The target was a transglycosylase from Lactobacillaceae, possibly a single domain of it: MTSHAATLSVAQQIKNINAPLSAKNKAAKFWIAMHESGGSYTARNGNCYGRYQLLITYLHGNYSAVNQEKVANEYVKGRYGSWIKAKKFWQIHHWY

The starting antibody Fv, numbered sequentially along each chain, was: VH: QVQLQESGPGLVKPSETLSLTCAVSGYSPNSKFKVGWIRQPPGKGLEWIGSINILGLANYNPSLKSRVTISVDTSKNQFSLKLSSVTAADTAVYYCAGIRKDDRSFGNWGQGTLVTVSS VL: QSVLTQPPSVSAAPGQKVTISCSGSSSDLEFLGISWYQQLPGTAPKRLIYDNSKRPSGIPDRFSGSKSGTSATLGITGLQTGDEADYYCGTLDIETGVVFGGGTKLEIK

The predicted pose of the binder on its target:
Amino acid sequence: MTSHAATLSVAQQIKNINAPLSAKNKAAKFWIAMHESGGSYTARNGNCYGRYQLLITYLHGNYSAVNQEKVANEYVKGRYGSWIKAKKFWQIHHWY
Amino acid sequence: QVQLQESGPGLVKPSETLSLTCAVSGYSPNSKFKVGWIRQPPGKGLEWIGSINILGLANYNPSLKSRVTISVDTSKNQFSLKLSSVTAADTAVYYCAGIRKDDRSFGNWGQGTLVTVSS
Amino acid sequence: QSVLTQPPSVSAAPGQKVTISCSGSSSDLEFLGISWYQQLPGTAPKRLIYDNSKRPSGIPDRFSGSKSGTSATLGITGLQTGDEADYYCGTLDIETGVVFGGGTKLEIK
């Protein structure tokens, strides 16, 4: 009999992507997701797409939930330094 | 392309309310677009007053917040500024300008309108 | 409280280059985008630069922007007499909303 390589579920992949975030940063990320899309990975508003309402071109044609989670973390780190800072910005400007 | 134009009275008496309208055209309404109001006293720098999106969510300069109301009429694509209890210090050129999420800056500006506060 | 500090004036001769600094008081400016505006005499401001270094369509590449830490710089090369204007930096911050620098008058001599 041949052995099988295990594959990670989408849920486990997302958990691993977010594991480095502190509890407060995870909470801020969730807060932004709820205010941007209600948590939907398929939400669309003009040029913005998905759970975090990123510019659709930032996803480079990969619209999966896993990629949205990765790209959102990169976007926020580059633009605000942290999800806590991104939430503060959103509370003043009503987007991020 | 987005175009903005300010309108309103050029002269306002002290203690009264300054009221301006910004007509906006050339954009698709969405929550990712805001109109900001900026003023400039003669010979001085730019001062942000406040901004508002199409949904009516506004933020204000804390130094002016107690006297300022910004509103939107979505059916007319018009954004309004009211500044109460004006004094001579409120004499300035008033601009409206567009902000988009994509560039987080004032990309399109109206021509500006001078408002003088004088008896 | 965020403050953006600019020199009151700079001057240079036609054809030369100049830089205009914009120094921020808050560590948040390490990540926030800086924009630059030109205001020709008697006119509305015009955006030259956004997100530290990006030029909108129609802005010539002799205008450039950069940021290091909490300090931003507008560079203008090949100066023309028509560049004589006031220049403002600005940012959307996480404390007050929108902050502008005090402005820099560019004189072409």

All structures and outcomes described here were predicted by modelling, and none was tested experimentally.

The first step was VL D93->Y in CDR-L3, where the aspartate's backbone hydrogen-bonded to target H93 (residues without a VH or VL label are the target's). The predicted outcome was a loss of binding, and the starting design remained the parent. The backbone bond survived, while VH hydrogen bonds were gained and lost elsewhere, leaving no clear explanation.

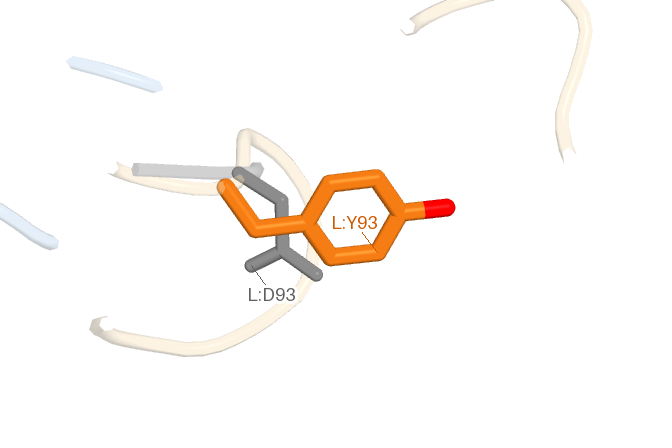
VL D93->Y, with the old side chain in gray and the new in orange; target residues, blue in close-ups, are too distant to appear. Each close-up shows one of several predicted models, with close polar atoms joined by dashes; the description keeps to bonds found in a majority of the models.

VL I94->P replaced an isoleucine resting against K85, K88 and F89. As modelled, it left binding essentially unaffected and was not kept. Proline retained only F89, suggesting that the lysine contacts were dispensable or offset by small VH rearrangements.

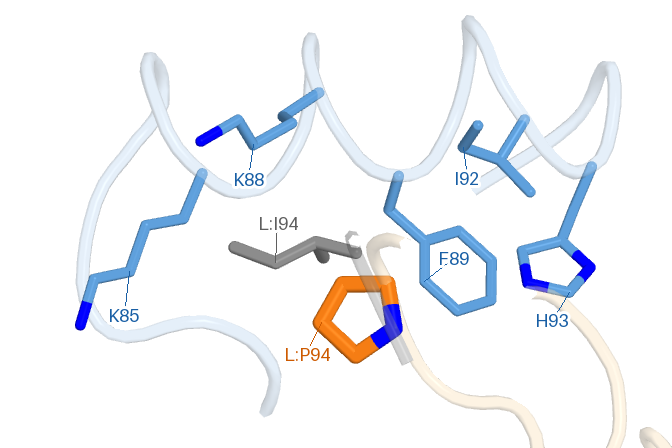
VL I94->P with K85, K88, F89, I92 and H93.

Next came VL F31->K + L92->V + I94->E + E95->R. VL F31 in CDR-L1 had contacted Y80 and G81, VL L92 lay against F89, H93 and W95, VL I94 met the helix at K85, K88 and F89, and VL E95 grazed I92. Predicted affinity was greatly reduced, and the set was discarded. VL R95 settled against I92, but the other new residues hardly reached the target. Lost hydrophobic packing was a plausible cause, though no single substitution could be blamed.

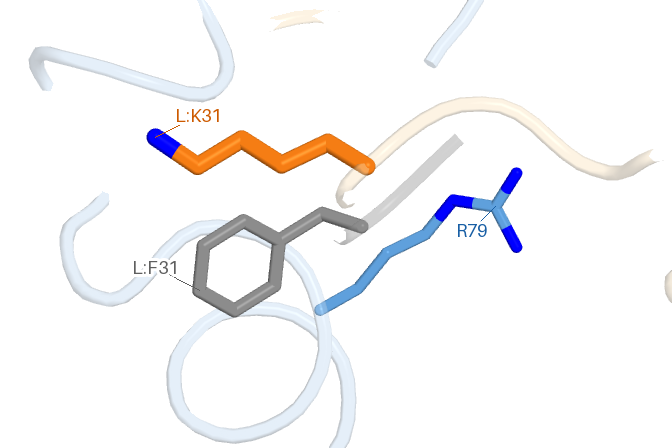
VL F31->K near R79, with the old binder laid onto the new pose.

VH I99->P + VL F31->Q + L32->Y + L92->E altered the CDR-H3 contact with W95, the same VL F31 and L92 contacts, and VL L32, which brushed R79, Y80 and F89. The predicted outcome was a large loss of binding, and the parent stood. No reliable complex emerged, although a glutamate would be expected to suit the aromatic surface around VL 92 poorly.

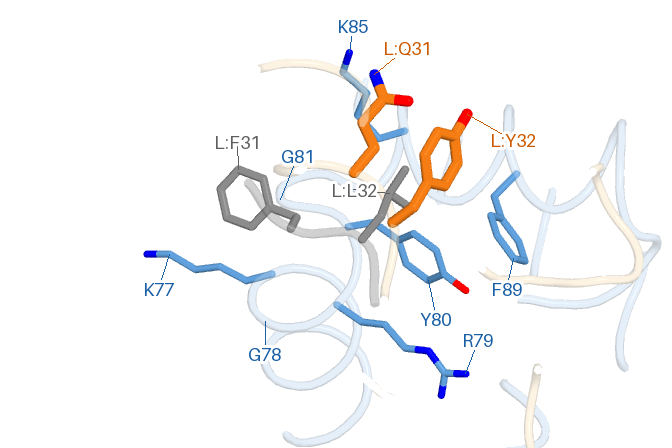
VL F31->Q + L32->Y laid onto the earlier pose, with K77 to G81, K85 and F89.

VL F31->R changed only the phenylalanine beside Y80 and G81. It appeared in the model to enhance binding and became the parent. Arginine lay along G78, R79, Y80 and G81 and hydrogen-bonded to the K77 backbone. Carbonyls are often exposed at the end of a helix, and a long, positively charged donor probably exploited one that phenylalanine could not.

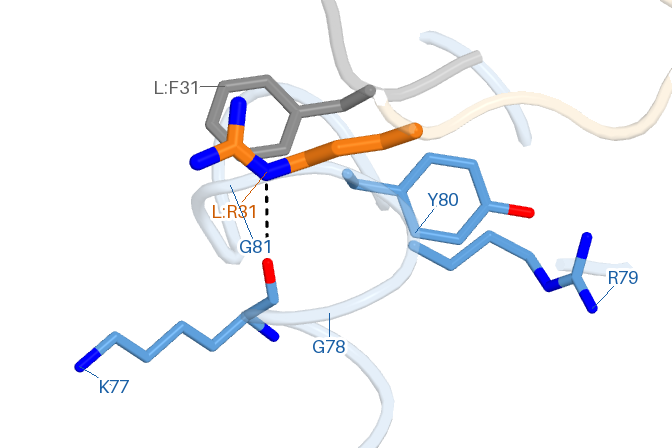
VL F31->R with K77, G78, R79, Y80 and G81.

VL D93->S returned to the residue whose backbone bonded to H93. Predicted affinity was unchanged, and aspartate stayed. The bond persisted, as it had with tyrosine, suggesting that this position needed no charge but tolerated a small side chain better than a bulky ring.

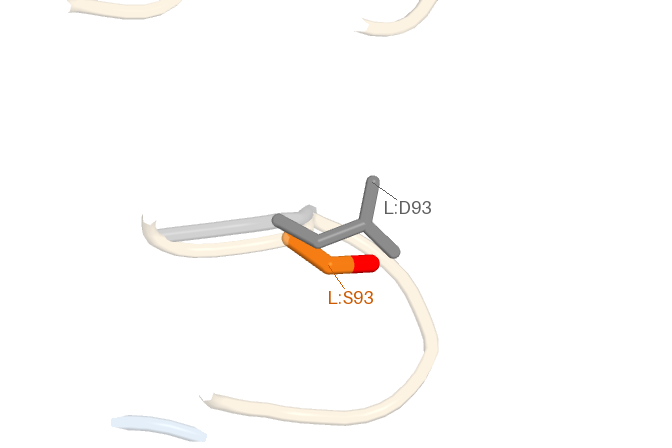
VL D93->S, with no target residue close enough to be drawn.

VL R31->V replaced the arginine spanning K77 to G81. The predicted outcome was a loss of binding, so arginine was retained. Like phenylalanine, valine touched only Y80 and G81, supporting the inference that reach and hydrogen bonding mattered here.

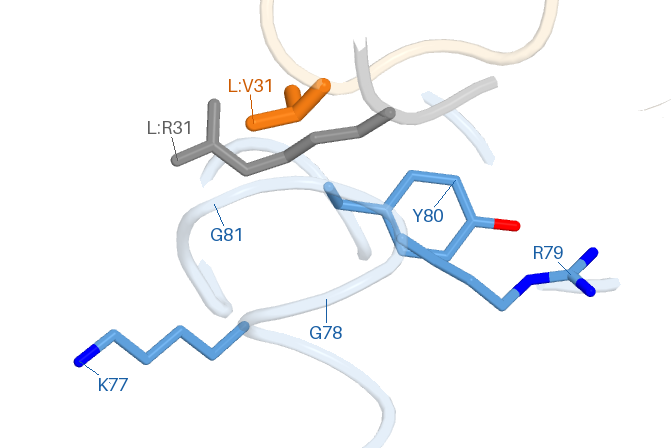
VL R31->V with K77, G78, R79, Y80 and G81.

The following step was VH D102->E + R104->Q + VL R31->F + E95->D. In CDR-H3, VH D102 bonded to N47, while VH R104 bonded to Y75, Y80 and the Y96 backbone and lay against W95 and the like-charged R79. VL R31 held the K77 backbone, and VL E95 formed a salt bridge with K88. The modelled set impaired binding and was dropped. VH E102 met L55, VH Q104 exchanged its Y75 bond for one to R79, and VL D95 kept the bridge. Reversing the earlier gain at VL 31 may have been enough to explain the decline.

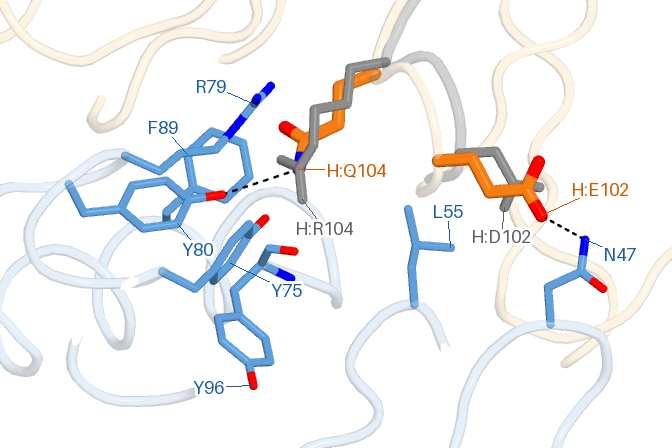
VH R104->Q + D102->E with N47, L55, Y75, R79, Y80, F89 and Y96.

VH R104->K changed only the arginine set among Y75, R79, Y80, W95 and Y96. Predicted affinity improved, and the variant became the parent. Lysine lost the Y80 bond but kept those to Y75 and the Y96 backbone, and added contact with F89 and Y96. Its slimmer tip probably fitted the aromatic pocket better, despite the nearby charge of R79. Meanwhile, VH K32 traded its E36 salt bridge for backbone-mediated bonds with N45 and W95.

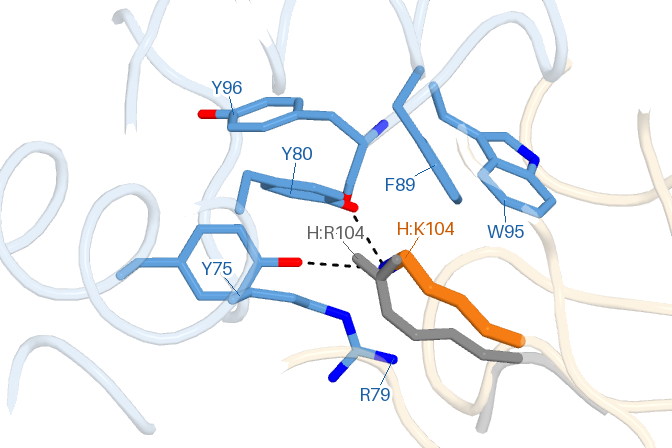
VH R104->K with Y75, R79, Y80, F89, W95 and Y96.

VH N30->S shortened a CDR-H1 residue that grazed N45. The predicted outcome was no real change in binding, and the parent was kept. Serine made equally marginal contact, so little seemed to be at stake.

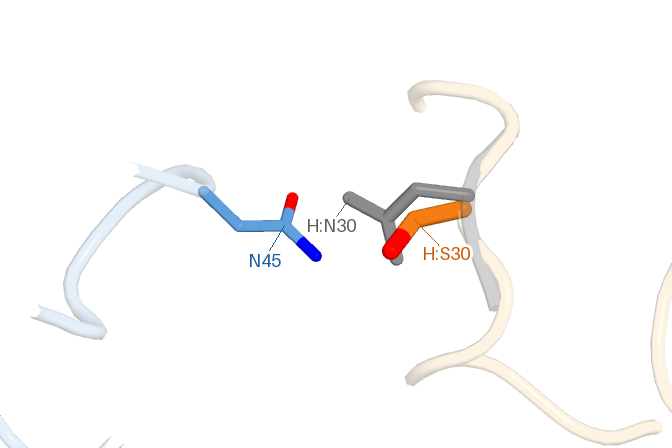
VH N30->S with N45.

VH N59->L + K104->D + VL R31->F + I94->E followed. VH N59 in CDR-H2 touched I92 and bonded to its backbone, VH K104 filled the aromatic pocket, VL R31 held the K77 backbone, and VL I94 now met Y80 and K85. The modelled combination severely impaired binding and was rejected. No dependable pose was found; removing both previously favored basic residues was a likely contributor.

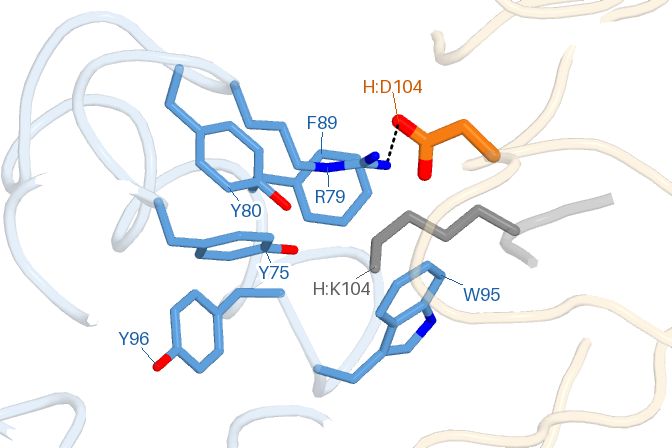
VH K104->D with Y75, R79, Y80, F89, W95 and Y96.

In VH S31->M + N59->G + VL D28->Y + G97->T, the original VH S31 skimmed N45 and W95, VH N59 bonded to I92, VL D28 formed a salt bridge with K85, and VL G97 lay just within reach of I92 and H93. Predicted affinity was greatly reduced, and none was adopted. The complex could not be placed with confidence, so loss of the bridge and crowding at VL 97 remained conjectures.

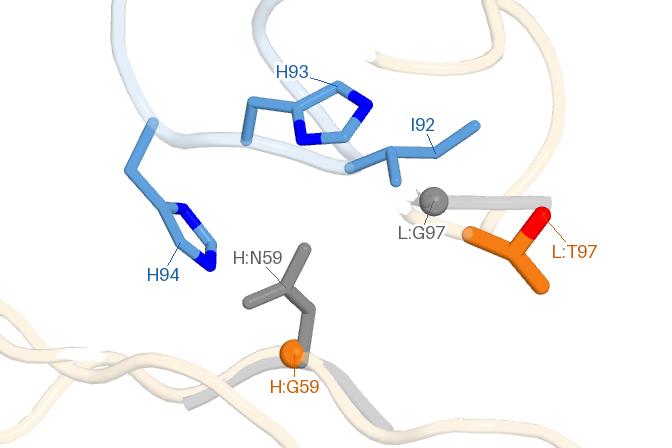
VH N59->G + VL G97->T with I92, H93 and H94.

VH S31->D replaced only the serine skimming N45 and W95. The predicted outcome was no real change in binding, and serine stayed. Aspartate made no lasting contact, while VH K32 switched back to E36, suggesting that its two arrangements were roughly equivalent.

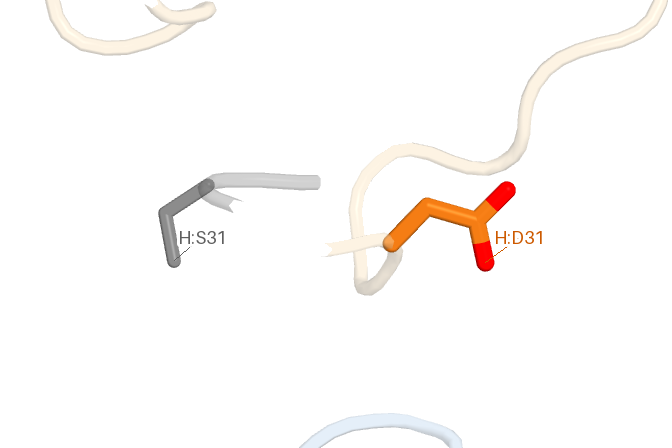
VH S31->D, with the old binder laid onto the new pose and no target residue near enough to be drawn.

VH K104->N shortened the residue bonded to Y75 and Y96 in the aromatic pocket. In the model it severely impaired binding, and lysine was retained. Asparagine kept none of the former interactions and bonded only to W95. Although it removed the like charge beside R79, it was probably too short to fill the pocket.

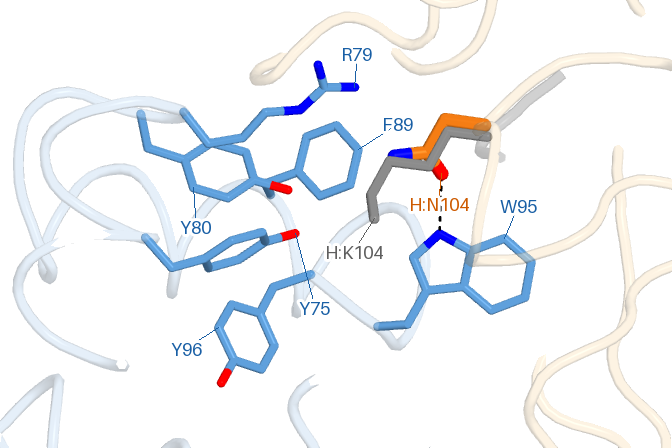
VH K104->N with Y75, R79, Y80, F89, W95 and Y96.

VL T96->L altered a CDR-L3 residue at the fringe of I92. Predicted affinity was unchanged, and the parent stood. Leucine found no steady partner, so its added hydrophobic surface apparently went unused.

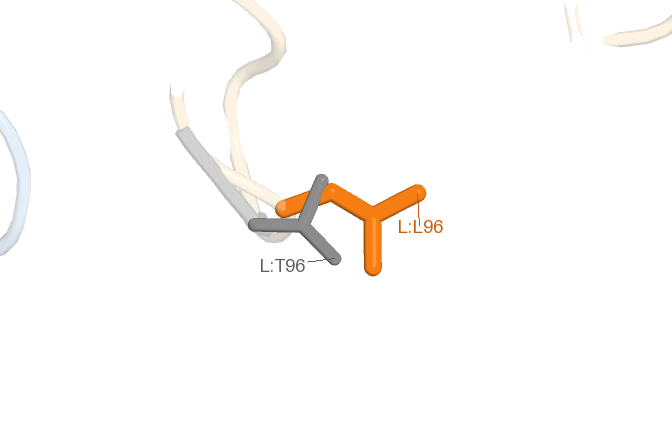
VL T96->L, with no target residue close enough to be drawn.

VL V98->Q replaced a valine that brushed H93. The predicted outcome was no real change in binding, and it was not carried forward. Glutamine touched H93 just as lightly, consistent with a peripheral position.

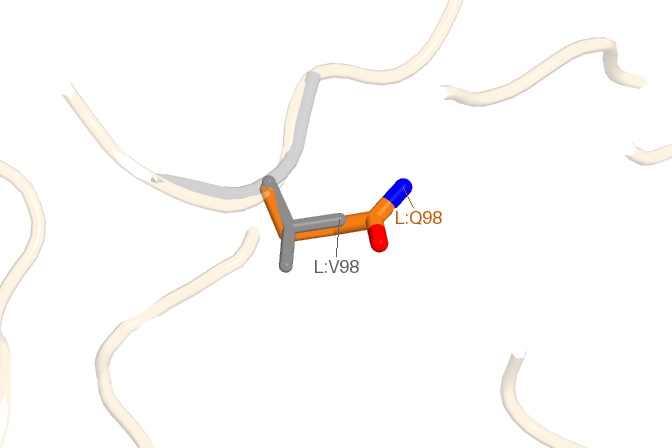
VL V98->Q, with no target residue close enough to be drawn.

VH N30->G + K32->S + K104->R + VL I94->V involved the slight N45 contact of VH N30, the hold of VH K32 on N45, C48 and W95, the pocket lysine, and the VL I94 contacts with Y80 and K85. The modelled set severely impaired binding and was discarded. VH S32 scarcely reached W95, VH R104 lacked lysine's aromatic packing, and VL V94 met K88 instead. Truncating VH K32 may have compounded the return to arginine.

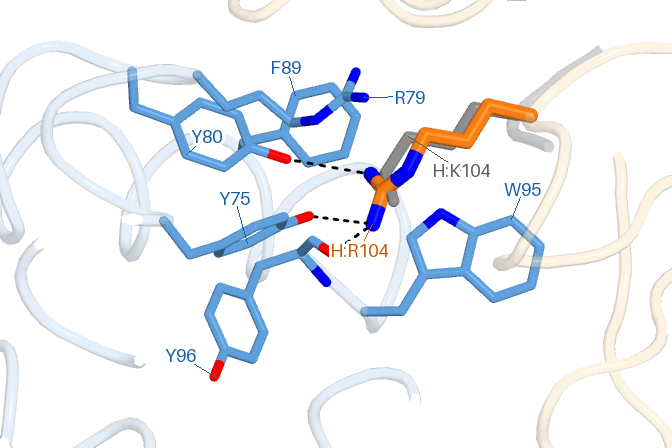
VH K104->R with Y75, R79, Y80, F89, W95 and Y96.

VH N30->S + N59->G + R100->K + D102->E changed residues that respectively grazed N45, bonded to the I92 backbone, brushed W95 and rested on L55. Predicted affinity improved, and all four were adopted. VH S30 and S31 now hydrogen-bonded to N45, and VH K32 regained E36 while lying against W95. VH G59 gave up the I92 bond, whereas VH K100 and E102 kept their predecessors' contacts. Better seating of CDR-H1 was a possible explanation, but no substitution could be credited individually, and VH N30->S alone had been neutral.

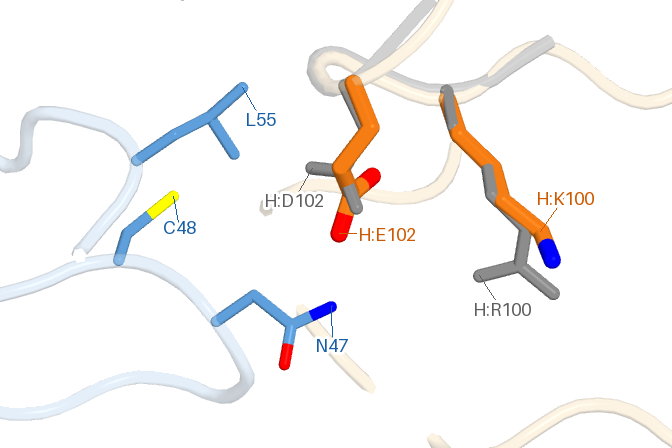
VH D102->E + R100->K with N47, C48 and L55.

This design was the best overall, carrying VH N30->S + N59->G + R100->K + D102->E + R104->K + VL F31->R. It had a confidently modelled interface and was predicted to bind far better than the start.

Its sequence was: VH: QVQLQESGPGLVKPSETLSLTCAVSGYSPSSKFKVGWIRQPPGKGLEWIGSINILGLAGYNPSLKSRVTISVDTSKNQFSLKLSSVTAADTAVYYCAGIKKEDKSFGNWGQGTLVTVSS VL: QSVLTQPPSVSAAPGQKVTISCSGSSSDLERLGISWYQQLPGTAPKRLIYDNSKRPSGIPDRFSGSKSGTSATLGITGLQTGDEADYYCGTLDIETGVVFGGGTKLEIK

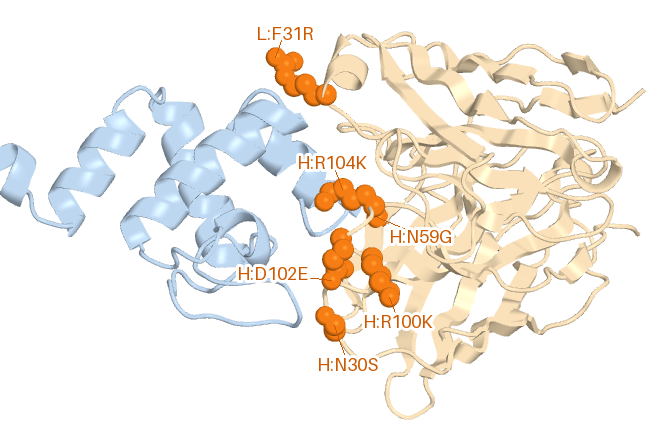
The final complex, with the target in pale blue, the binder in pale orange and side chains differing from the start as orange spheres.

The predictions most clearly favored long basic side chains at two positions: arginine at VL 31, reaching the K77 backbone, and lysine at VH 104, bonding to Y75 and Y96 among the aromatic rings. Hydrophobic contact came from VL L92 against F89, H93 and W95 and from VH I99 against W95, a residue also surrounded by VH K32, K34 and K101. Salt bridges joined VH K32 to E36, VL D28 to K85, VL D51 to R79 and VL E95 to K88, and serines at VH 30 and 31 engaged N45, although none of these supporting contacts was shown to be essential on its own. Single substitutions at VH 30 and 31 and VL 94, 96 and 98 made little predicted difference. The models disfavored hydrophobic residues at VL 31, a short side chain at VH 104 and a bulky ring at VL 93 and, on the weaker evidence of combined substitutions, replacing VL L92 or D28 or truncating VH K32.